# Shaping a nanobody against a Pseudomonas DUF4440 protein

The target is a DUF4440 domain-containing protein from Pseudomonas, possibly represented here by a single domain. Its site has two parts: an exposed strand that can pair with a binder's backbone, and a neighbouring helical surface that receives side chains.

Target sequence: MAQNHLFDCGAVFVSKGIVHLCGSPAAAHEIFAPLLERHCCGDFGVAGEEIVETNLAVLAHEGEIRSTYLVSLAEDDQPILMMLTTVVGHHTTRFHLPGE

Starting nanobody sequence: EVQLVESGGGLVQPGGSLRLSCAASGSISGVTFMAWYRQAPGKGRELVAGIEDDGEIRYADSVKGRFTISRDNAKNTLYLQMNSLRPEDTAVYYCAFLKLLDDGIDYRLYWGQGTLVTVSS

Predicted structure:
Amino acid sequence: MAQNHLFDCGAVFVSKGIVHLCGSPAAAHEIFAPLLERHCCGDFGVAGEEIVETNLAVLAHEGEIRSTYLVSLAEDDQPILMMLTTVVGHHTTRFHLPGE
Amino acid sequence: EVQLVESGGGLVQPGGSLRLSCAASGSISGVTFMAWYRQAPGKGRELVAGIEDDGEIRYADSVKGRFTISRDNAKNTLYLQMNSLRPEDTAVYYCAFLKLLDDGIDYRLYWGQGTLVTVSS
């Protein structure tokens, strides 16, 4: 997963909130695997320009890299916001809901 | 804390068979999802087959009827039996475990290093 990655995503964690919302660990994994790739390659989803600028600055420093994605769990459902947050100094990435 | 080692990859002719193994070591209590993924050159990693903790199994449409996922709980080993192999099955195959951590709050994803499967005449 290092090809074309802007940063090392480190150890990957998924919140219970994500697993519950997706319905199962298997369903959550199917959703987050492609989002993790986008995050590590610099596609931060629907993050605003300020967040994107902050994320890019963190590549040269320490801090958090935050991505936000709109995810549709079913064709007719309203999309849900899901987040990936990398803490560069801890070498961890967490897949979670807003407020978690 | 969980270490995954894949084996069984190799070169095989179209129509052939291979059996992949994923040996897990370390603390596997709390593992709730076990799966095989594959990554072809220049492509993203895709789910091939998975087993949930309730025993439910799912397969990618492209491998249904040809691949069988199974596990041996006594040996902490996940298997992928691959039959009727095609050149498009050529990829590095990874096993992945999703484990609910002891604090009960988060799951952690573990990957193996992968094993190469090449299907070519």

Residues are numbered sequentially along each chain, without an antibody numbering scheme. All structures, and all verdicts on whether binding rises, falls or holds, come from computation rather than measurement.

At the start, the nanobody's CDR3 loop makes backbone hydrogen bonds to target Val12, Val14 and Lys16. CDR1, CDR2 and several framework residues cover the helical surface at target Pro25, Ala26, His29 and Glu30. Each new design is made from the best design so far and compared with it.

## CDR3 along the target strand

The first design changes alanine 96 to asparagine and arginine 108 to threonine. Binder Ala96 has no lasting target contact, while Arg108 lies against target Phe13. The pair is predicted to diminish binding greatly, and no reliable bound arrangement emerges. Threonine may cover the aromatic ring less well than arginine's long chain, but the two effects cannot be separated.

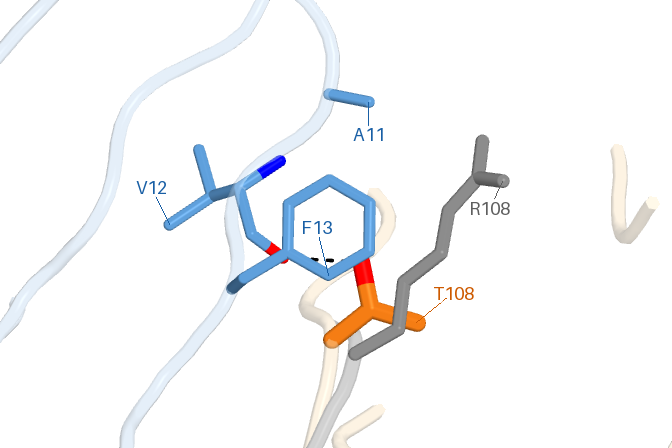
Arginine 108 to threonine is shown near target Ala11, Val12 and Phe13, with the old side chain gray, the new one orange and target residues blue. Only one of the repeated predictions is pictured each time, with dashes for its possible hydrogen bonds; the description keeps to bonds found in a majority of the models.

Next comes tyrosine 107 to leucine. Binder Tyr107 pairs its backbone with target Val14 and rests against Val14, Lys16 and Val19. Predicted affinity decreases sharply. The nanobody's placement becomes uncertain, suggesting that a branched hydrophobic side chain cannot stand in for the broad ring.

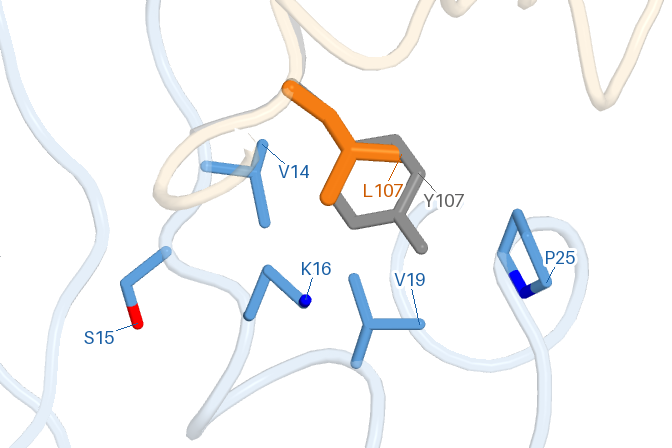
Tyrosine 107 to leucine is shown among target Val14, Lys16, Val19 and Pro25.

Changing aspartate 106 to glycine removes a side chain that forms a salt bridge with target Arg94. This design is expected to be a weaker binder. It has no dependable bound position, plausibly because the charge pair is gone and the loop is more flexible.

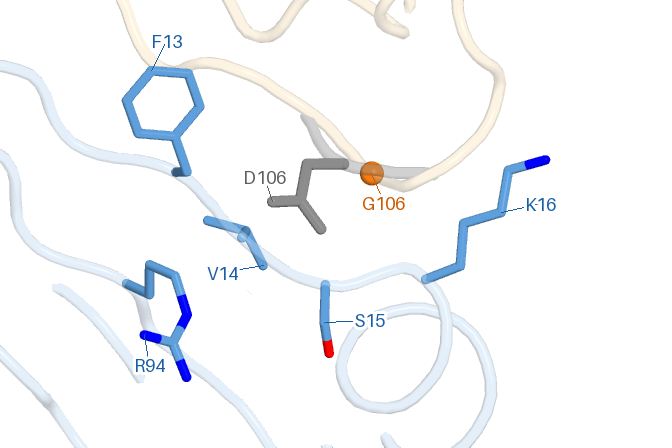
Aspartate 106 to glycine appears beside target Phe13 through Lys16 and Arg94.

## CDR1 at the helical surface

Binder Phe33 sits against target Ala26 and His29. With phenylalanine 33 to leucine, predicted affinity is about the same. Leucine keeps both contacts and adds target Pro25, so an aromatic ring seems unnecessary here. The change is not carried forward.

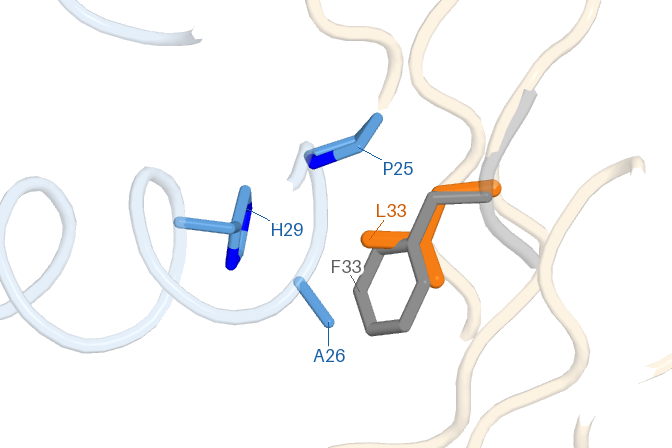
Phenylalanine 33 to leucine is shown facing target Pro25, Ala26 and His29.

## CDR3 side chains and backbone

One design combines leucine 100 to tryptophan with leucine 109 to tyrosine. Binder Leu100 touches target Lys16, while Leu109 pairs its backbone with target Val12 and contacts Val12, His29 and Phe32. Together the changes are predicted to destabilize the complex severely. No trustworthy contacts can be assigned, although crowding by either larger ring is a possible cause.

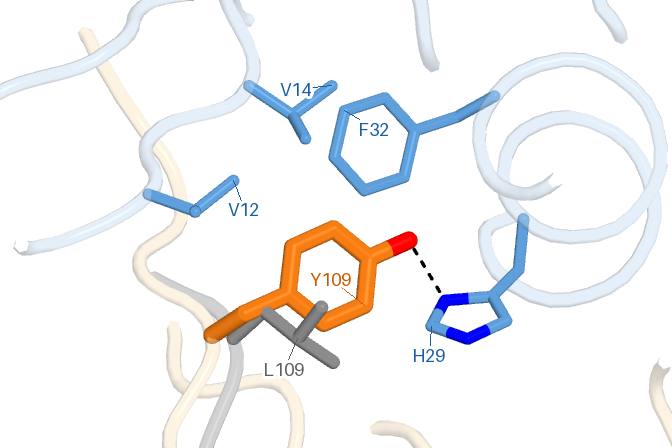
Leucine 109 to tyrosine is shown among target Val12, Val14, His29 and Phe32.

Arginine 108 to proline alters the binder residue lying on target Phe13. The modelled interface deteriorates badly, leaving no well-defined complex. Proline restricts the backbone and may distort the stretch in which binder residues 107 and 109 pair with the target strand.

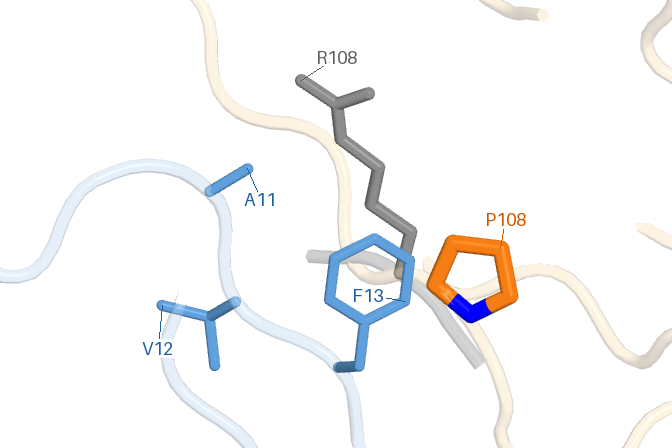
Arginine 108 to proline appears next to target Ala11, Val12 and Phe13.

At the same contact with target Phe13, another design changes arginine 108 to asparagine. It is expected to be a much weaker binder and cannot be placed with confidence. Asparagine lacks proline's backbone restriction, so the loss of the long arginine side chain probably matters in itself.

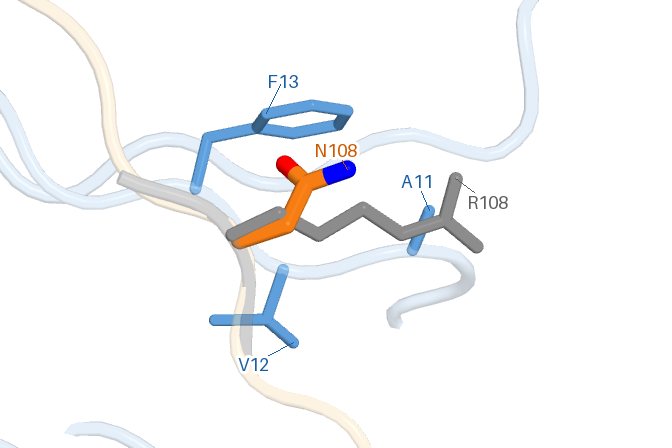
Arginine 108 to asparagine is overlaid on the earlier design's pose, near target Ala11, Val12 and Phe13.

Aspartate 106 to asparagine gives the binder's partner for target Arg94 a similar shape without the charge. Predicted affinity decreases, and the binding geometry is left unresolved. Together with the glycine result, this points to the negative charge as the useful feature.

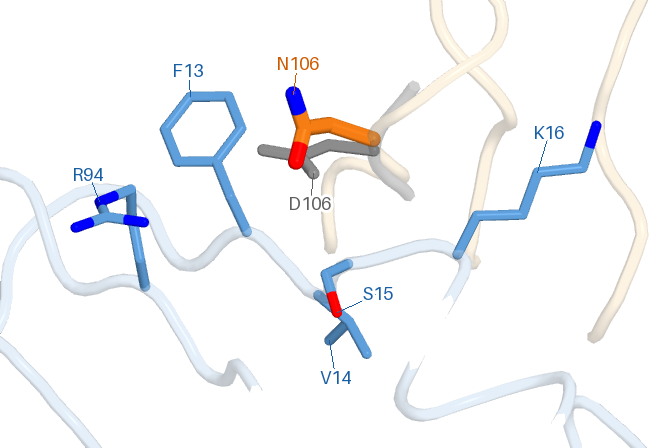
Aspartate 106 to asparagine is shown with target Phe13 through Lys16 and Arg94.

The next design joins arginine 108 to tryptophan with leucine 109 to glutamate. The old residues touch target Phe13 and the patch of Val12, His29 and Phe32, respectively. The combination is predicted to diminish binding greatly and yields no credible arrangement. Burying a carboxylate among nonpolar groups is likely costly, though losing Arg108 could be enough.

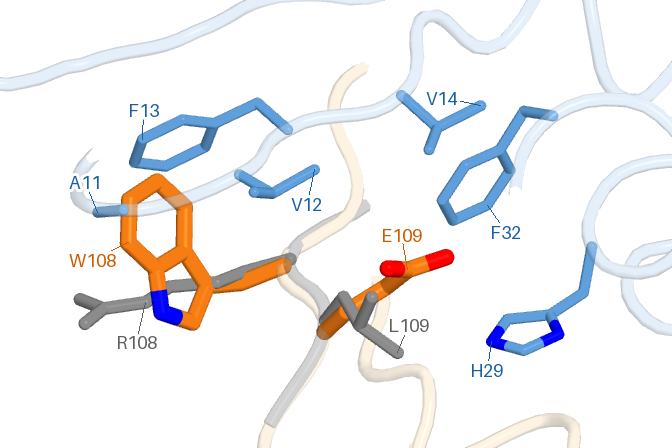
Arginine 108 to tryptophan and leucine 109 to glutamate are overlaid on the earlier design's pose, near target Val12, Phe13, His29 and Phe32.

## Aromatic positions near target Pro25

Phenylalanine 33 to asparagine puts a polar group where the binder's ring meets target Ala26 and His29. Predicted binding is essentially unchanged. Asn33 touches target Pro25 and Ala26 and hydrogen bonds to His29, while binder Thr32 loses contact with Pro25 and binder Arg58 with Ala26. These gains and losses may cancel, and Phe33 stays.

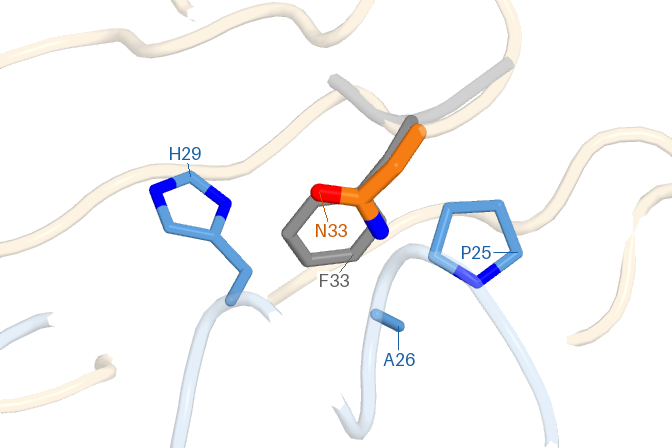
Phenylalanine 33 to asparagine is shown against target Pro25, Ala26 and His29.

Tyrosine 107 to aspartate replaces the ring lying on target Val14, Lys16 and Val19 with a short acid. The change is predicted to destabilize the complex, whose geometry becomes uncertain. Any attraction to Lys16 apparently fails to repay the lost packing. The starting nanobody remains the best design so far.

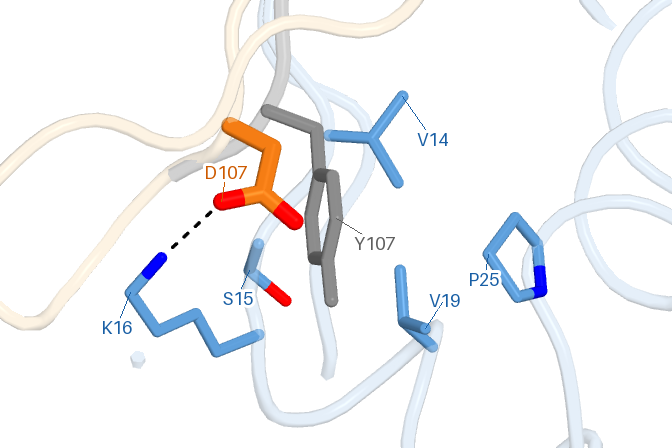
Tyrosine 107 to aspartate appears among target Val14, Lys16, Val19 and Pro25.

## CDR2 and the edges of the interface

In CDR2, glutamate 52 to serine shortens a side chain that rests on target Ala26. Predicted affinity increases, and this becomes the best design so far. Ser52 only grazes Ala26, and binder Leu98 loses its contact with target Pro25, so the contacts do not explain the gain. One possibility is relief of repulsion from nearby target Glu30.

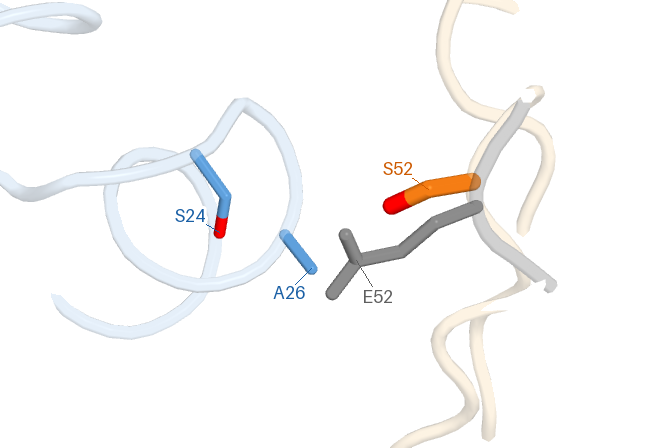
Glutamate 52 to serine is shown beside target Ser24 and Ala26.

With Ser52 in place, a design changes isoleucine 57 to threonine and isoleucine 105 to glycine. Binder Ile57 makes no persistent target contact, and Ile105 shares a backbone hydrogen bond with target Lys16. The pair is predicted to boost binding, and both changes are kept.

Thr57 still lacks a steady partner, and Gly105 merely brushes target Ser15 and Lys16. Binder Leu98 regains target Pro25, while Asp106 gains packing against target Val14 and Tyr107 loses it. Glycine may let the loop settle differently, but neither change can be credited alone.

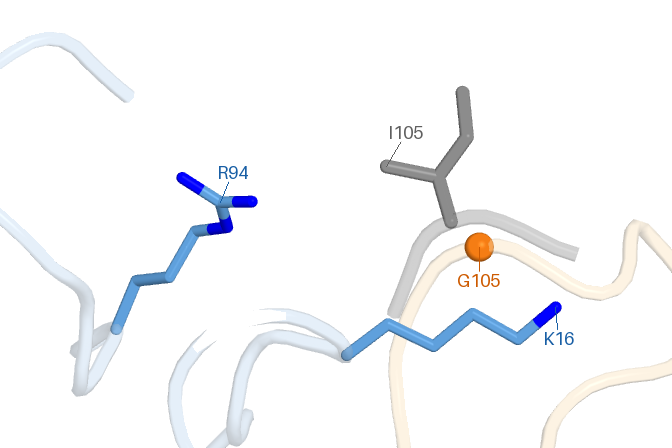
Isoleucine 105 to glycine is shown near target Lys16 and Arg94.

Threonine 32 to aspartate comes together with leucine 101 to valine. Binder Thr32 touches target Pro25, and Leu101 touches target Phe13. The modelled interface deteriorates. Asp32 still meets Pro25, but Val101 scarcely reaches Phe13. Binder Arg58 also leaves target Ala26, and Gly104 loses its backbone hydrogen bond to target Lys16. Poorer coverage of Phe13, the new charge or both could be responsible.

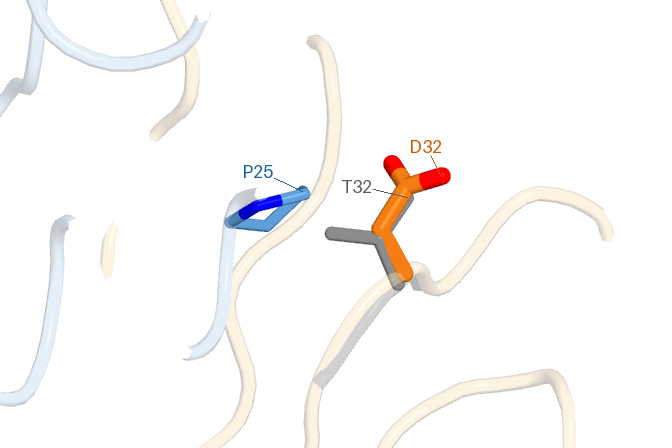
Threonine 32 to aspartate appears beside target Pro25.

Binder Arg58 contacts target Ala26 and Glu30, forming a salt bridge with the latter. Changing arginine 58 to lysine is predicted to leave binding about level. Lysine gives up Ala26 but preserves the Glu30 contact and salt bridge, suggesting that either positive side chain serves. Arg58 is retained.

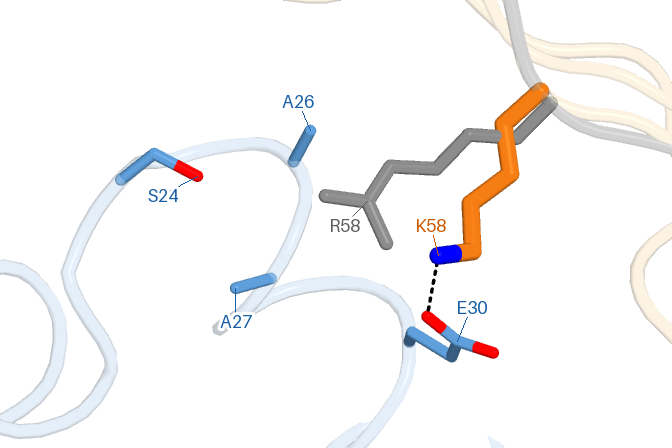
Arginine 58 to lysine is shown with target Ser24, Ala26, Ala27 and Glu30.

## CDR3 from target Arg94 to Phe32

Aspartate 106 to asparagine is now made in the loop containing Gly105, where Asp106 touches target Phe13 and Val14 and pairs with Arg94. The design is expected to be a weaker binder. Asn106 hydrogen bonds to the backbone of target Lys16, but the salt bridge disappears and binder Tyr107 loses its Lys16 contact. The neutral bond seems an inadequate substitute for the charge pair.

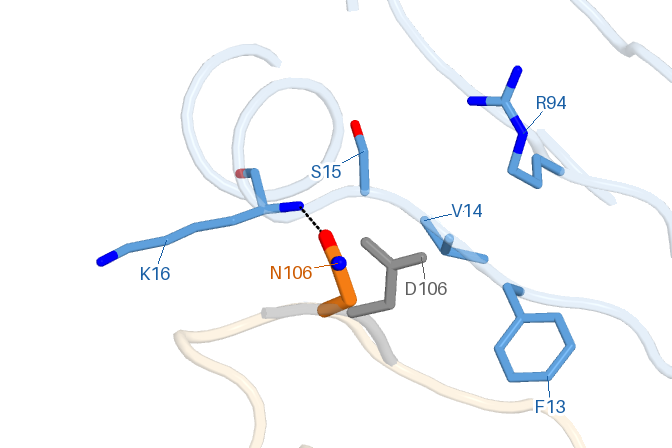
Aspartate 106 to asparagine appears alongside target Phe13 through Lys16 and Arg94.

Leucine 109 to alanine trims a binder residue that now contacts target Val12 and Phe32 and pairs with the Val12 backbone. The change is predicted to stabilize the complex greatly and is carried forward. Ala109 keeps all these interactions, while binder Arg108 gains target Ala11 and framework Arg45 forms a salt bridge with target Glu37. The smaller side chain probably lets the surfaces fit more closely, a reading consistent with the poor predictions for designs containing Tyr109 or Glu109.

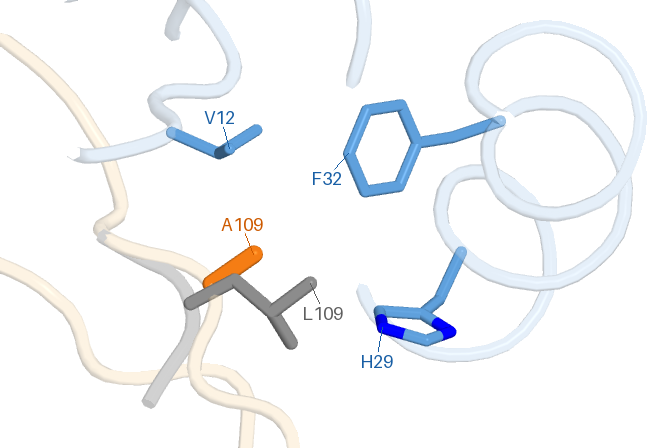
Leucine 109 to alanine is shown among target Val12, His29 and Phe32.

Aspartate 106 to arginine reverses the charge of the binder residue that touches target Phe13 and Val14 and bridges to Arg94. Predicted affinity decreases steeply. Arg106 keeps only the Phe13 contact, and the links from binder Arg45 to target Glu37 and from Arg108 to target Ala11 vanish. Repulsion from Arg94 may shift the nanobody enough to disturb distant contacts.

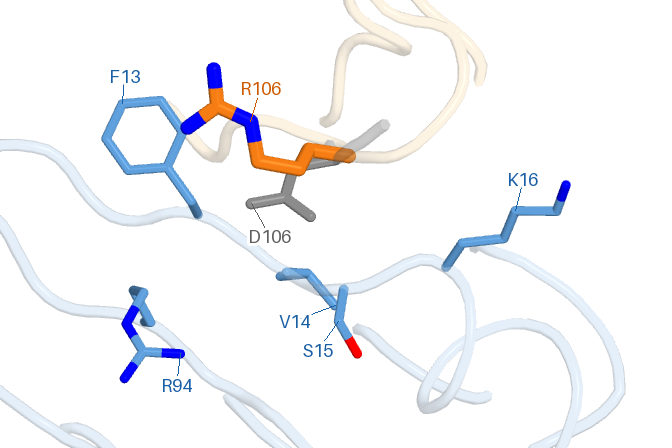
Aspartate 106 to arginine is shown near target Phe13 through Lys16 and Arg94.

## The whole interface

The best design overall carries glutamate 52 to serine, isoleucine 57 to threonine, isoleucine 105 to glycine and leucine 109 to alanine. It is expected to be a much stronger binder than the starting nanobody, and its interface is modelled with confidence.

Final sequence: EVQLVESGGGLVQPGGSLRLSCAASGSISGVTFMAWYRQAPGKGRELVAGISDDGETRYADSVKGRFTISRDNAKNTLYLQMNSLRPEDTAVYYCAFLKLLDDGGDYRAYWGQGTLVTVSS

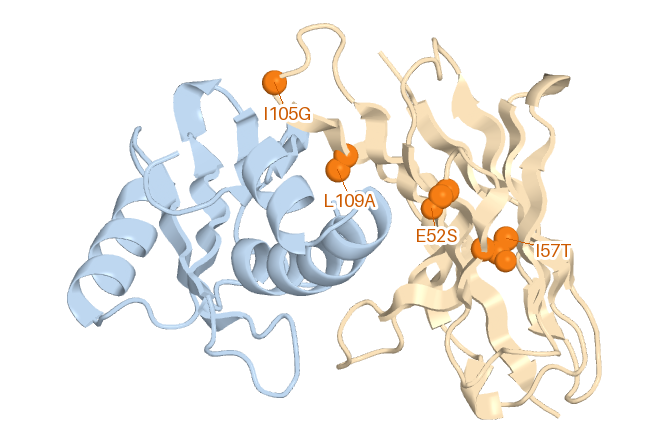
The whole final complex is shown with the target pale blue, the binder pale orange and the side chains that differ from the start as orange spheres.

The predictions favor a CDR3 that pairs its backbone with the target, here through binder Gly105, Tyr107 and Ala109 opposite target Lys16, Val14 and Val12. Along that stretch they favor a negative charge at 106 for target Arg94, tyrosine's broad ring at 107, a long arginine at 108 over target Phe13, and a small nonpolar side chain at 109. Binder Leu101 helps cover Phe13.

On the helical surface, the favored design places positive binder residues 58 and 45 opposite target Glu30 and Glu37, with framework Tyr37 and Trp111 against target His29. Binder position 58 accepts arginine or lysine, position 33 tolerates phenylalanine, leucine or asparagine, and position 52 does better with a small, neutral serine than with glutamate.

The predictions argue against neutralizing or reversing the charge at 106, giving up the ring at 107, or replacing Arg108. Bulky or charged residues at 109 also look unfavorable, although they appear only alongside other changes.